Supplementary Note: Mutations in a nanobody modelled against a bacterial sensory transduction regulator

Near the middle of the modelled binding site lies a threonine, on a helix of the target, that four residues of the starting binder met at once through packing, hydrogen bonds or both. The target is a bacterial sensory transduction regulator from Halobacteriales, and the sequence shown may be one domain of it. The binder is a nanobody, a single antibody domain that recognises its target mainly through three loops, CDR1 to CDR3. The structures and binding outcomes below were all computed by predictive modelling; none was measured.

Target sequence: MANEDAELGHDMLSDEARERLRIIARTAVGDSLRSVTYFTRTDFEQVYLRSDLERDADLSSFIGAEWQSFQLTQDTYGASELGDYQYTIRAFENGYLLRVTTDREGVFITTDGLTMTDVESCASALEETLENWREGNLGEPEDE
Starting nanobody sequence: EVQLVESGGGLVQAGGSLRLSCVASGIPDGLIMMAWYRQPPGNERDWVATIGGGSTNYADSVKGRFTVSRDNAKNTLYLQMNSLEPEDTATYYCWDMFELIWGQGTLVTVSS

Here is the predicted structure of the unmutated complex.
């Protein structure tokens, strides 16, 4: 049985980086955590999916929409009185999405429930993690 | 520099109790959001409990048996573990969400 091409779907992050994102998300929302996805402008890696759920076939399309949304927000509200972008929350019938995005990469998580305390702590930890990775430190995503 | 040091692990009989401590040093604002994780032998690290923002949250597997608490005057996080079961055998780690660091771990072994 050949295991070909699976490498591209899981080579963006080191094992340490994957664990860091899972730990941040799980600490914030506990067993309500549904999924964790890291993404760039060109690719993505789902680093956690709760065992009772199936991977959404449209995940790449969702990521494209998240980038479009982020860009529109920056174009519309950049330099507004509200200040700089911090994070995005989306609410759905079955759950919530929290997204932290920079100009080059992002992370979103999905949960069964979400409080504002969860949001502030999780978004802050994710943002700091991405900043540390840009400074060439802990668990950097691998090139390409 | 921030460091976390866990202690209180050891060997205990099923049904027994242990209290773990995690002493933090170098934290200027105190313990804000902290968690306990455990890593059973040969397995991945599992979430146990979180304390922060005036609330606590527990994994279903430990709810009702474990209690997380903190003493900010001593910069210490605690995990009180009661009604221990062999499945609770693991190395227990504390995690500081604000500083993004782990402790070194303390081993808990629950014998049947």

Numbering is sequential along each chain, not an antibody scheme. The threonine is Thr27. It sits on a target helix with Arg20, Ile23, Ile24 and Arg26, followed by a loop holding Gly30 and Asp31. A second helix contributes Asp118, Ser121, Ser124, Ala125 and Glu128. In the starting model, binder Tyr37 and Thr50 hydrogen-bonded to the backbone of Thr27, while Trp95 and Met97 in CDR3 packed on it. Met33 packed on Ser121, Leu100 on Ile24 and Glu128, Trp47 on Arg26, Gly30 and Asp31, and Trp102 on Ile23. The backbone of Asp60 hydrogen-bonded to Asp31, although the two acids brought like charges close together. Each mutant below was compared with the current lead, at first this starting design.

1. Mutant 1 combined Thr50→Asn in CDR2 with Met97→His in CDR3. Thr50 had hydrogen-bonded to the backbone of Thr27, and Met97 had packed on target Ile24, Thr27 and Ala125. The pair was predicted to be strongly damaging, and the lead was kept. The model no longer placed the binder with confidence, so no new contacts can be described. Histidine is more polar than methionine and probably suited Ile24 and Ala125 less well, but the two effects were not separated.

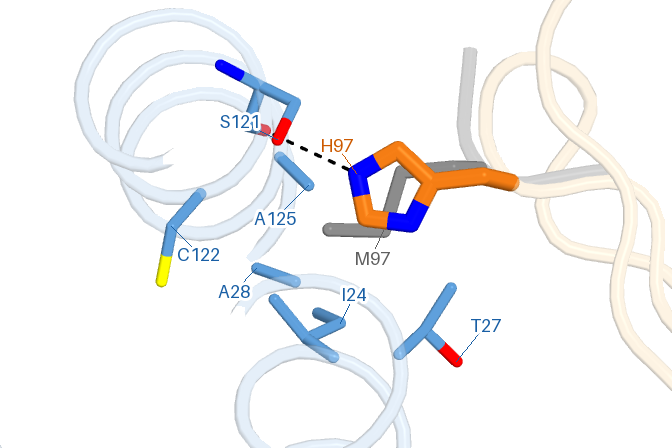
Close-up of Met97→His, with the old side chain in gray, the new one in orange and target residues, including Ile24, Thr27 and Ala125, in blue. The close-ups each come from a single predicted structure, whose polar contacts are dashed; the text goes by what most predictions agree on, which may be fewer bonds.

2. Mutant 2 carried Ala35→Thr in CDR1 and Leu100→Arg in CDR3. Ala35 had made only slight contact with target Thr27; Leu100 had packed on Ile24 and Glu128. By the score this mutant was far inferior, and the lead did not change. Its binding pose was too uncertain to read. One plausible reason is that arginine put a positive charge where a greasy side chain had covered Ile24, though Thr35 may have contributed.

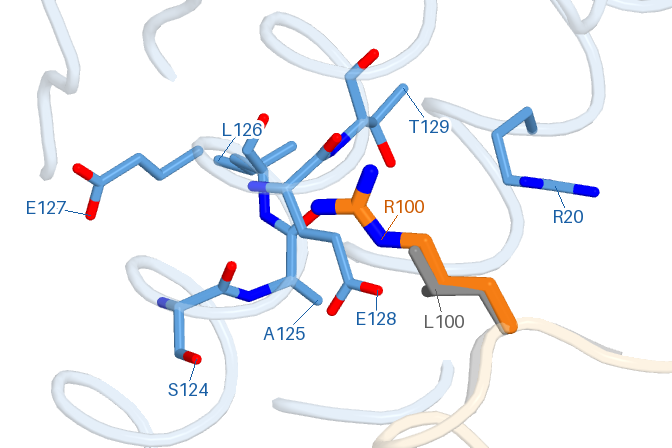
Close-up of Leu100→Arg laid onto the earlier design's pose, with target residues including Arg20, Ala125 and Glu128.

3. Mutant 3 joined two CDR2 mutations, Thr50→Ile and Gly53→Asp. Thr50 supplied the hydrogen bond to the backbone of Thr27, whereas Gly53 had only grazed target Thr117. The combination was expected to reduce affinity severely, so the current lead stood. No dependable arrangement emerged from the model. Isoleucine's side chain cannot form a hydrogen bond, which may have mattered, but the share due to Asp53 is unknown.

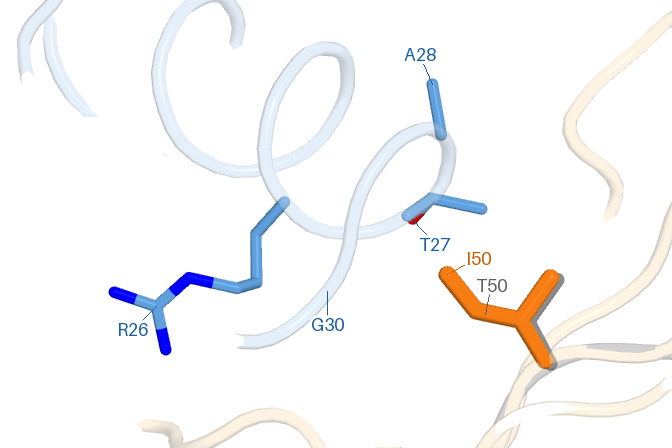
Close-up of Thr50→Ile laid onto the earlier design's pose, with target residues Arg26, Thr27, Ala28 and Gly30.

4. Mutant 4 paired Ile32→Gly in CDR1 with Asn57→Leu in CDR2. Ile32 had no steady contact with the target, and Asn57 only brushed Val29 and Gly30. Even so, the mutant was predicted to be highly damaging and was not carried forward. The interface could not be modelled reliably. The lost contacts were too few to explain so large a drop; glycine may have made CDR1 more flexible.

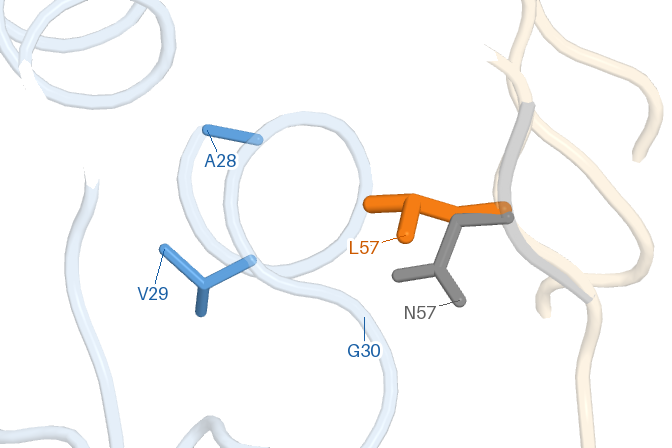
Close-up of Asn57→Leu laid onto the earlier design's pose, with target residues Ala28, Val29 and Gly30.

5. Mutant 5 held Ala35→Leu in CDR1 and Trp95→Phe in CDR3. Ala35 lay lightly against target Thr27, while Trp95 packed on Arg20, Ile23 and Thr27 and hydrogen-bonded to Thr27. The score put the mutant far below the lead, which was retained. Its placement on the target was left unresolved. Leucine is much bulkier than alanine and may have crowded position 35, but the pair does not show which mutation did the harm.

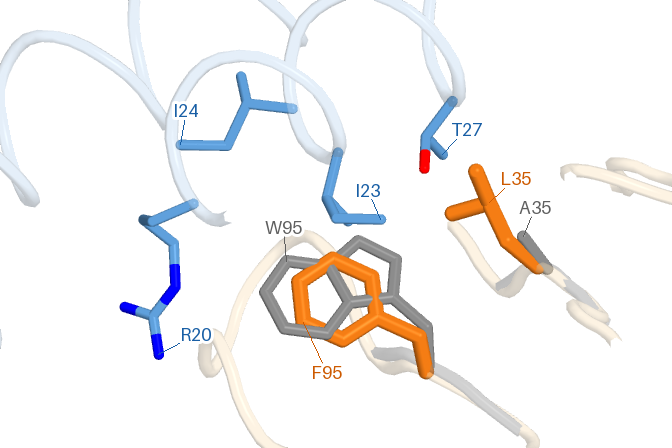
Close-up of Trp95→Phe and Ala35→Leu laid onto the earlier design's pose, with target residues Arg20, Ile23, Ile24 and Thr27.

6. Mutant 6 changed Met33→Ala in CDR1 and Met97→Gln in CDR3. Met33 had packed on target Ser121, and Met97 on Ile24, Thr27 and Ala125. A large loss of affinity was expected, and the lead remained in place. Again the model gave no trustworthy contacts. Together the mutations replaced two sizeable hydrophobic side chains with a small one and a polar one, which probably weakened packing; their separate effects are unknown.

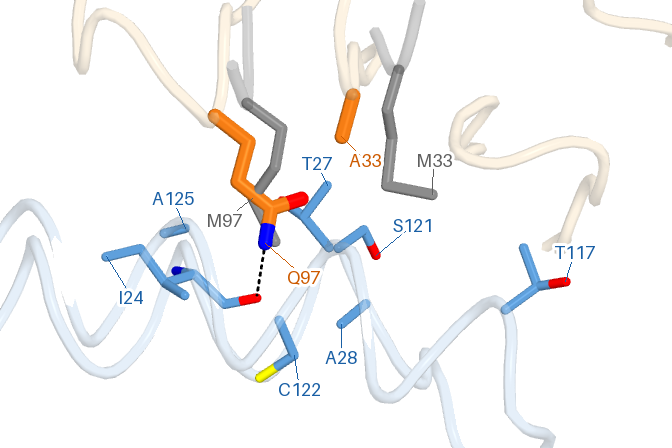
Close-up of Met97→Gln and Met33→Ala, with target residues including Ile24, Thr27, Ser121 and Ala125.

7. Mutant 7 carried Leu100→Tyr alone. Leu100 had packed on target Ile24 and Glu128. The mutation was predicted to be tolerated, scoring about level with the lead, and it was not adopted. Tyr100 packed on Arg20 instead. Elsewhere, Met97 gained Ser121, and Phe98 gained Ser124 and Ala125, while Met33 lost Ser121 and Trp95 lost both its packing on Arg20 and its hydrogen bond to Thr27. The gains and losses seem to have roughly balanced.

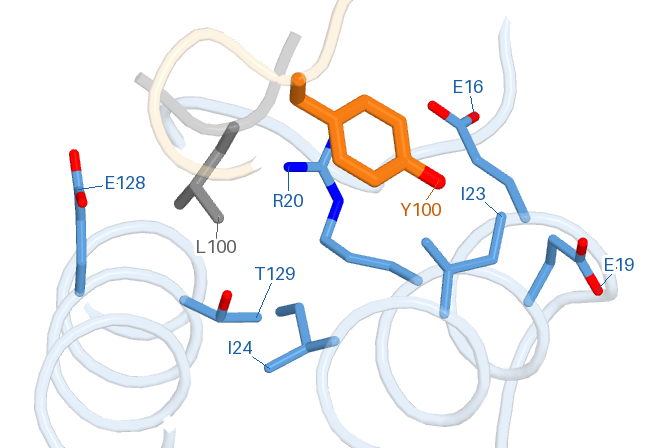
Close-up of Leu100→Tyr, with target residues including Arg20, Ile23, Ile24 and Glu128.

8. Mutant 8 tested Leu100→Asn, again at the CDR3 position that packed on target Ile24 and Glu128. This single mutation was predicted to be severely damaging, and the current lead was unchanged. The binder could not be positioned with any certainty. Asparagine is smaller than tyrosine and more polar than leucine, so it was probably a poor cover for Ile24.

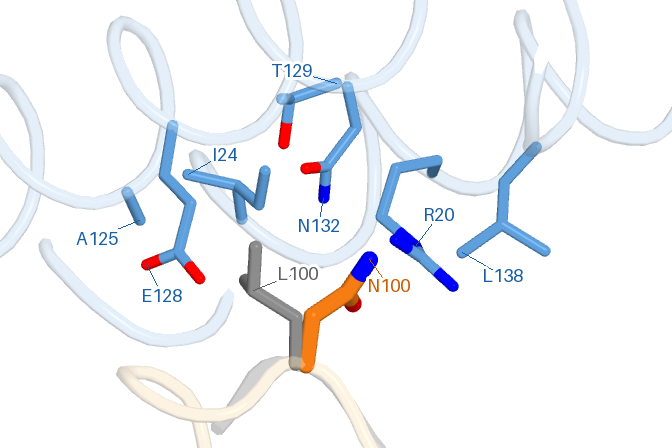
Close-up of Leu100→Asn laid onto the earlier design's pose, with target residues including Arg20, Ile24, Ala125 and Glu128.

9. Mutant 9 combined Thr50→Leu in CDR2 with Phe98→His in CDR3. Thr50 hydrogen-bonded to the backbone of Thr27, and Phe98 made marginal contact with target Glu128. The score was much inferior to that of the lead, which was kept. No firm pose was obtained. Like isoleucine, leucine has no side-chain group for the hydrogen bond, a likely handicap, although His98 could also have contributed.

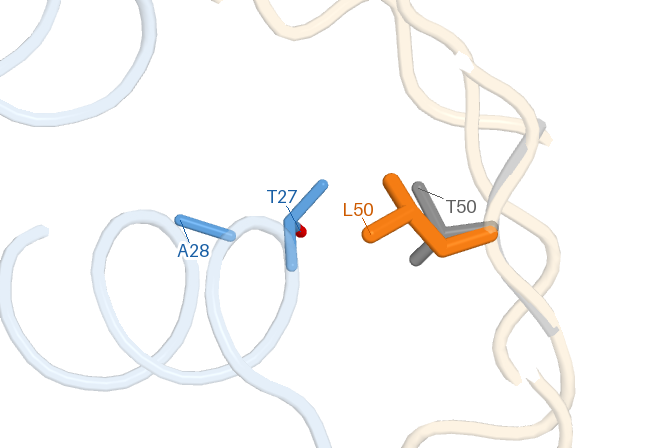
Close-up of Thr50→Leu laid onto the earlier design's pose, with target residues Thr27 and Ala28.

10. Mutant 10 made one CDR1 mutation, Ala35→Val. Ala35 had touched target Thr27 only faintly. The mutation was nevertheless expected to reduce affinity greatly, and the lead held. The modelled interface was not confident. So slight a contact does not account for the size of the loss; valine's extra bulk may have been hard to fit at this position.

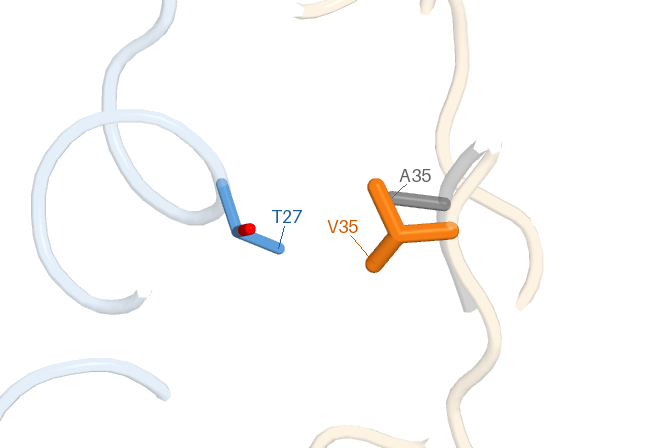
Close-up of Ala35→Val, with target residue Thr27.

11. Mutant 11 brought together Trp95→Asp and Leu100→Met, both in CDR3. Trp95 packed on target Arg20, Ile23 and Thr27 and hydrogen-bonded to Thr27; Leu100 covered Ile24 and Glu128. The pair was predicted to be strongly damaging and was set aside. The model offered no reliable replacement contacts. A charged aspartate was probably ill suited to the hydrophobic surface of Ile23, but the effect of Met100 was not isolated.

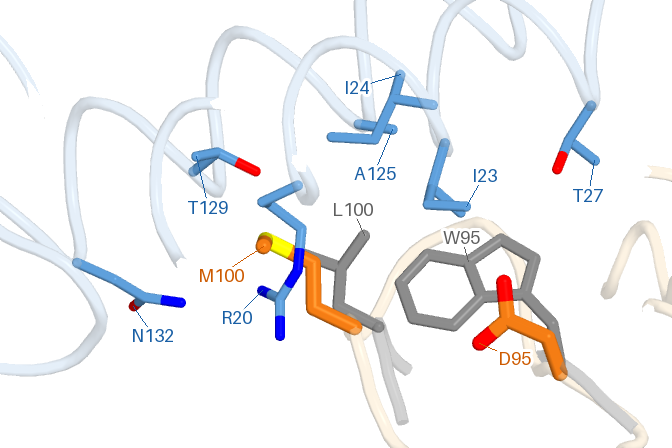
Close-up of Leu100→Met and Trp95→Asp laid onto the earlier design's pose, with target residues including Arg20, Ile23, Ile24 and Thr27.

12. Mutant 12 carried only Thr50→Ser, at the CDR2 residue that hydrogen-bonded to the backbone of Thr27. By the score it was far inferior, and the lead was not replaced. Here some contacts could be read: Ser50 packed on Thr27 and hydrogen-bonded to it, though no longer to its backbone. The whole pose shifted, Phe98 gained Ser124, Trp47 lost Asp31 and Trp95 lost its hydrogen bond to Thr27. Serine lacks threonine's methyl group, but these contacts alone do not explain so large a drop.

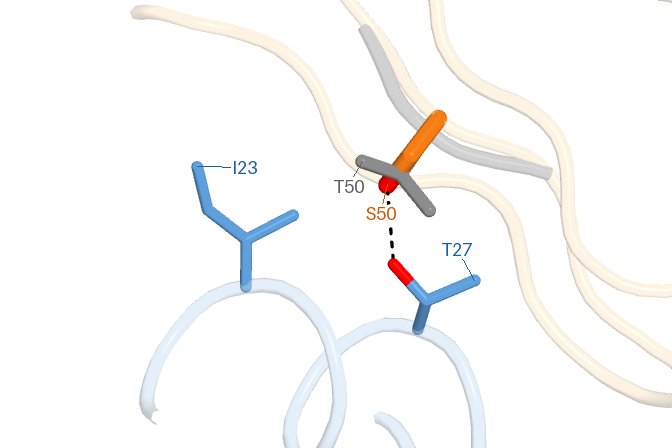
Close-up of Thr50→Ser, with the old binder laid onto the new pose and target residues Ile23 and Thr27.

13. Mutant 13 made the single mutation Thr50→Phe, replacing the same hydrogen-bonding side chain opposite target Thr27. It was predicted to be highly damaging, leaving the current lead as it was. The binder's position became too doubtful to interpret. Phenylalanine is far larger than threonine and cannot make the side-chain hydrogen bond, so it probably fitted this position poorly.

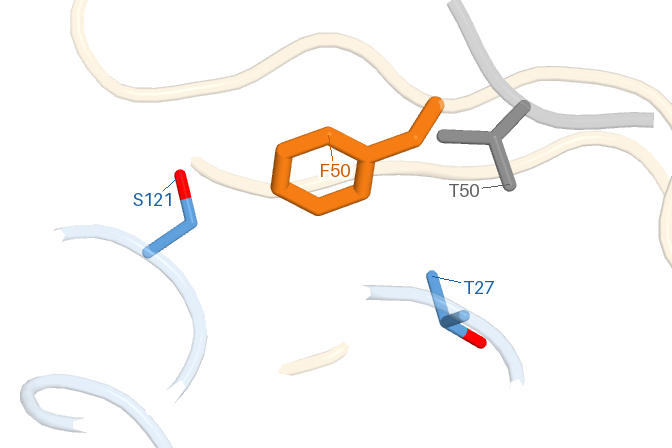
Close-up of Thr50→Phe, with target residues Thr27 and Ser121.

14. Mutant 14 joined Asn57→Lys in CDR2 and Trp95→Leu in CDR3. Asn57 had barely reached target Val29 and Gly30, while Trp95 packed on Arg20, Ile23 and Thr27 and hydrogen-bonded to Thr27. The pair was predicted to be advantageous and became the current lead. Lys57 packed on Val29 and formed a salt bridge with Asp118; Leu95 kept only Ile23. Binder Asp46 gained a salt bridge with Arg26, Thr50 packed on Thr27, and Met97 exchanged Ile24 and Ala125 for Ser121. Leu100 lost Glu128. The opposite charges of Lys57 and Asp118 probably helped, but the pair does not isolate their contribution.

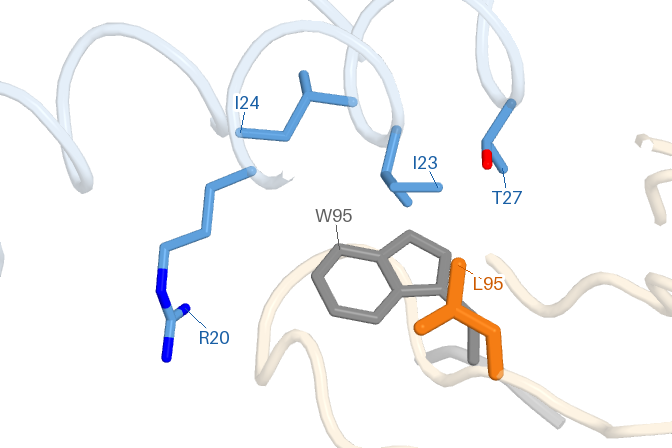
Close-up of Trp95→Leu, with target residues Arg20, Ile23, Ile24 and Thr27.

15. Mutant 15 added Leu100→Phe to the lead carrying Lys57 and Leu95. In that lead, Leu100 packed on target Arg20 and Ile24. The mutation was expected to enhance affinity, scored above the lead and replaced it. Phe100 packed on Arg20, Ile23 and Ile24. In exchange, the salt bridge between Asp46 and Arg26 disappeared, as did the packing of Leu95 on Ile23 and of Met97 on Ala28. The larger aromatic side chain probably covered the hydrophobic surface better, enough to outweigh those losses.

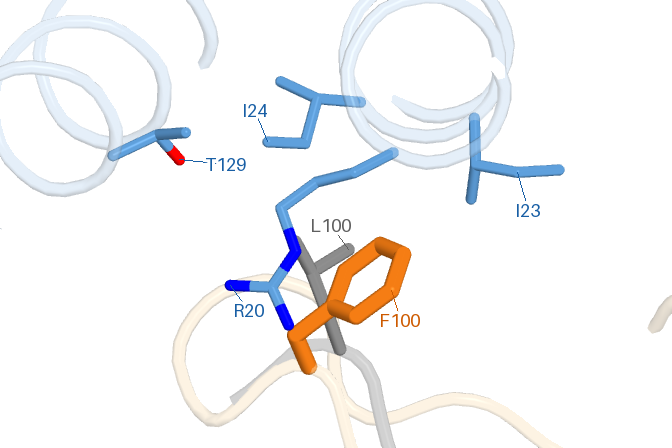
Close-up of Leu100→Phe, with target residues Arg20, Ile23, Ile24 and Thr129.

Mutant 15 was the best design overall. It combined Asn57→Lys, Trp95→Leu and Leu100→Phe, and its predicted binding was far better than that of the starting nanobody, with a confidently modelled interface.

Final nanobody sequence: EVQLVESGGGLVQAGGSLRLSCVASGIPDGLIMMAWYRQPPGNERDWVATIGGGSTKYADSVKGRFTVSRDNAKNTLYLQMNSLEPEDTATYYCLDMFEFIWGQGTLVTVSS

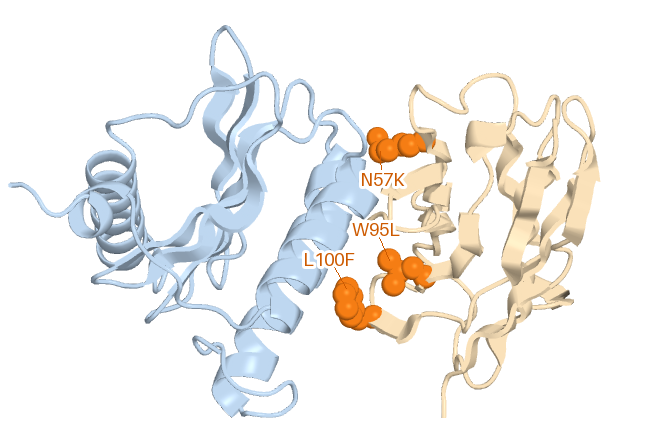
The whole final complex, with the target in pale blue, the binder in pale orange and the side chains that differ from the start as orange spheres.

What the predictions favored for this target was a hydrophobic CDR3 set against the Arg20 to Thr27 helix, supported by polar contacts from CDR2. At position 100, phenylalanine was best, though it was tried only after Lys57 and Leu95 were in place. Tyrosine was neutral in the starting design and asparagine clearly harmful; arginine and methionine failed only in pairs. A large aromatic side chain is therefore the favored choice over Arg20, Ile23 and Ile24.

Position 50 favored threonine, which hydrogen-bonded to the backbone of Thr27. Serine and phenylalanine each failed alone, and asparagine, isoleucine and leucine failed in pairs, so neither hydrogen-bonding ability nor bulk was enough by itself. Position 35 favored small alanine: valine failed alone, threonine and leucine in pairs.

Lysine at 57, facing Asp118, and leucine at 95, near Ile23, are best treated as a joint gain. At 95, phenylalanine and aspartate appeared only in failing pairs, so their own effects remain open. Methionine at 97 and at 33 is worth keeping, with the same caution, since the polar replacements at 97 and the alanine at 33 were never tested alone. Tyr37, Trp47, Asp60 and Trp102 were never varied, and all kept contacts with the target in the final model. For a new binder to this site, the predictions favor a lysine within reach of Asp118 and an aromatic residue over Ile23 and Ile24, and advise against enlarging position 35 or replacing Thr50.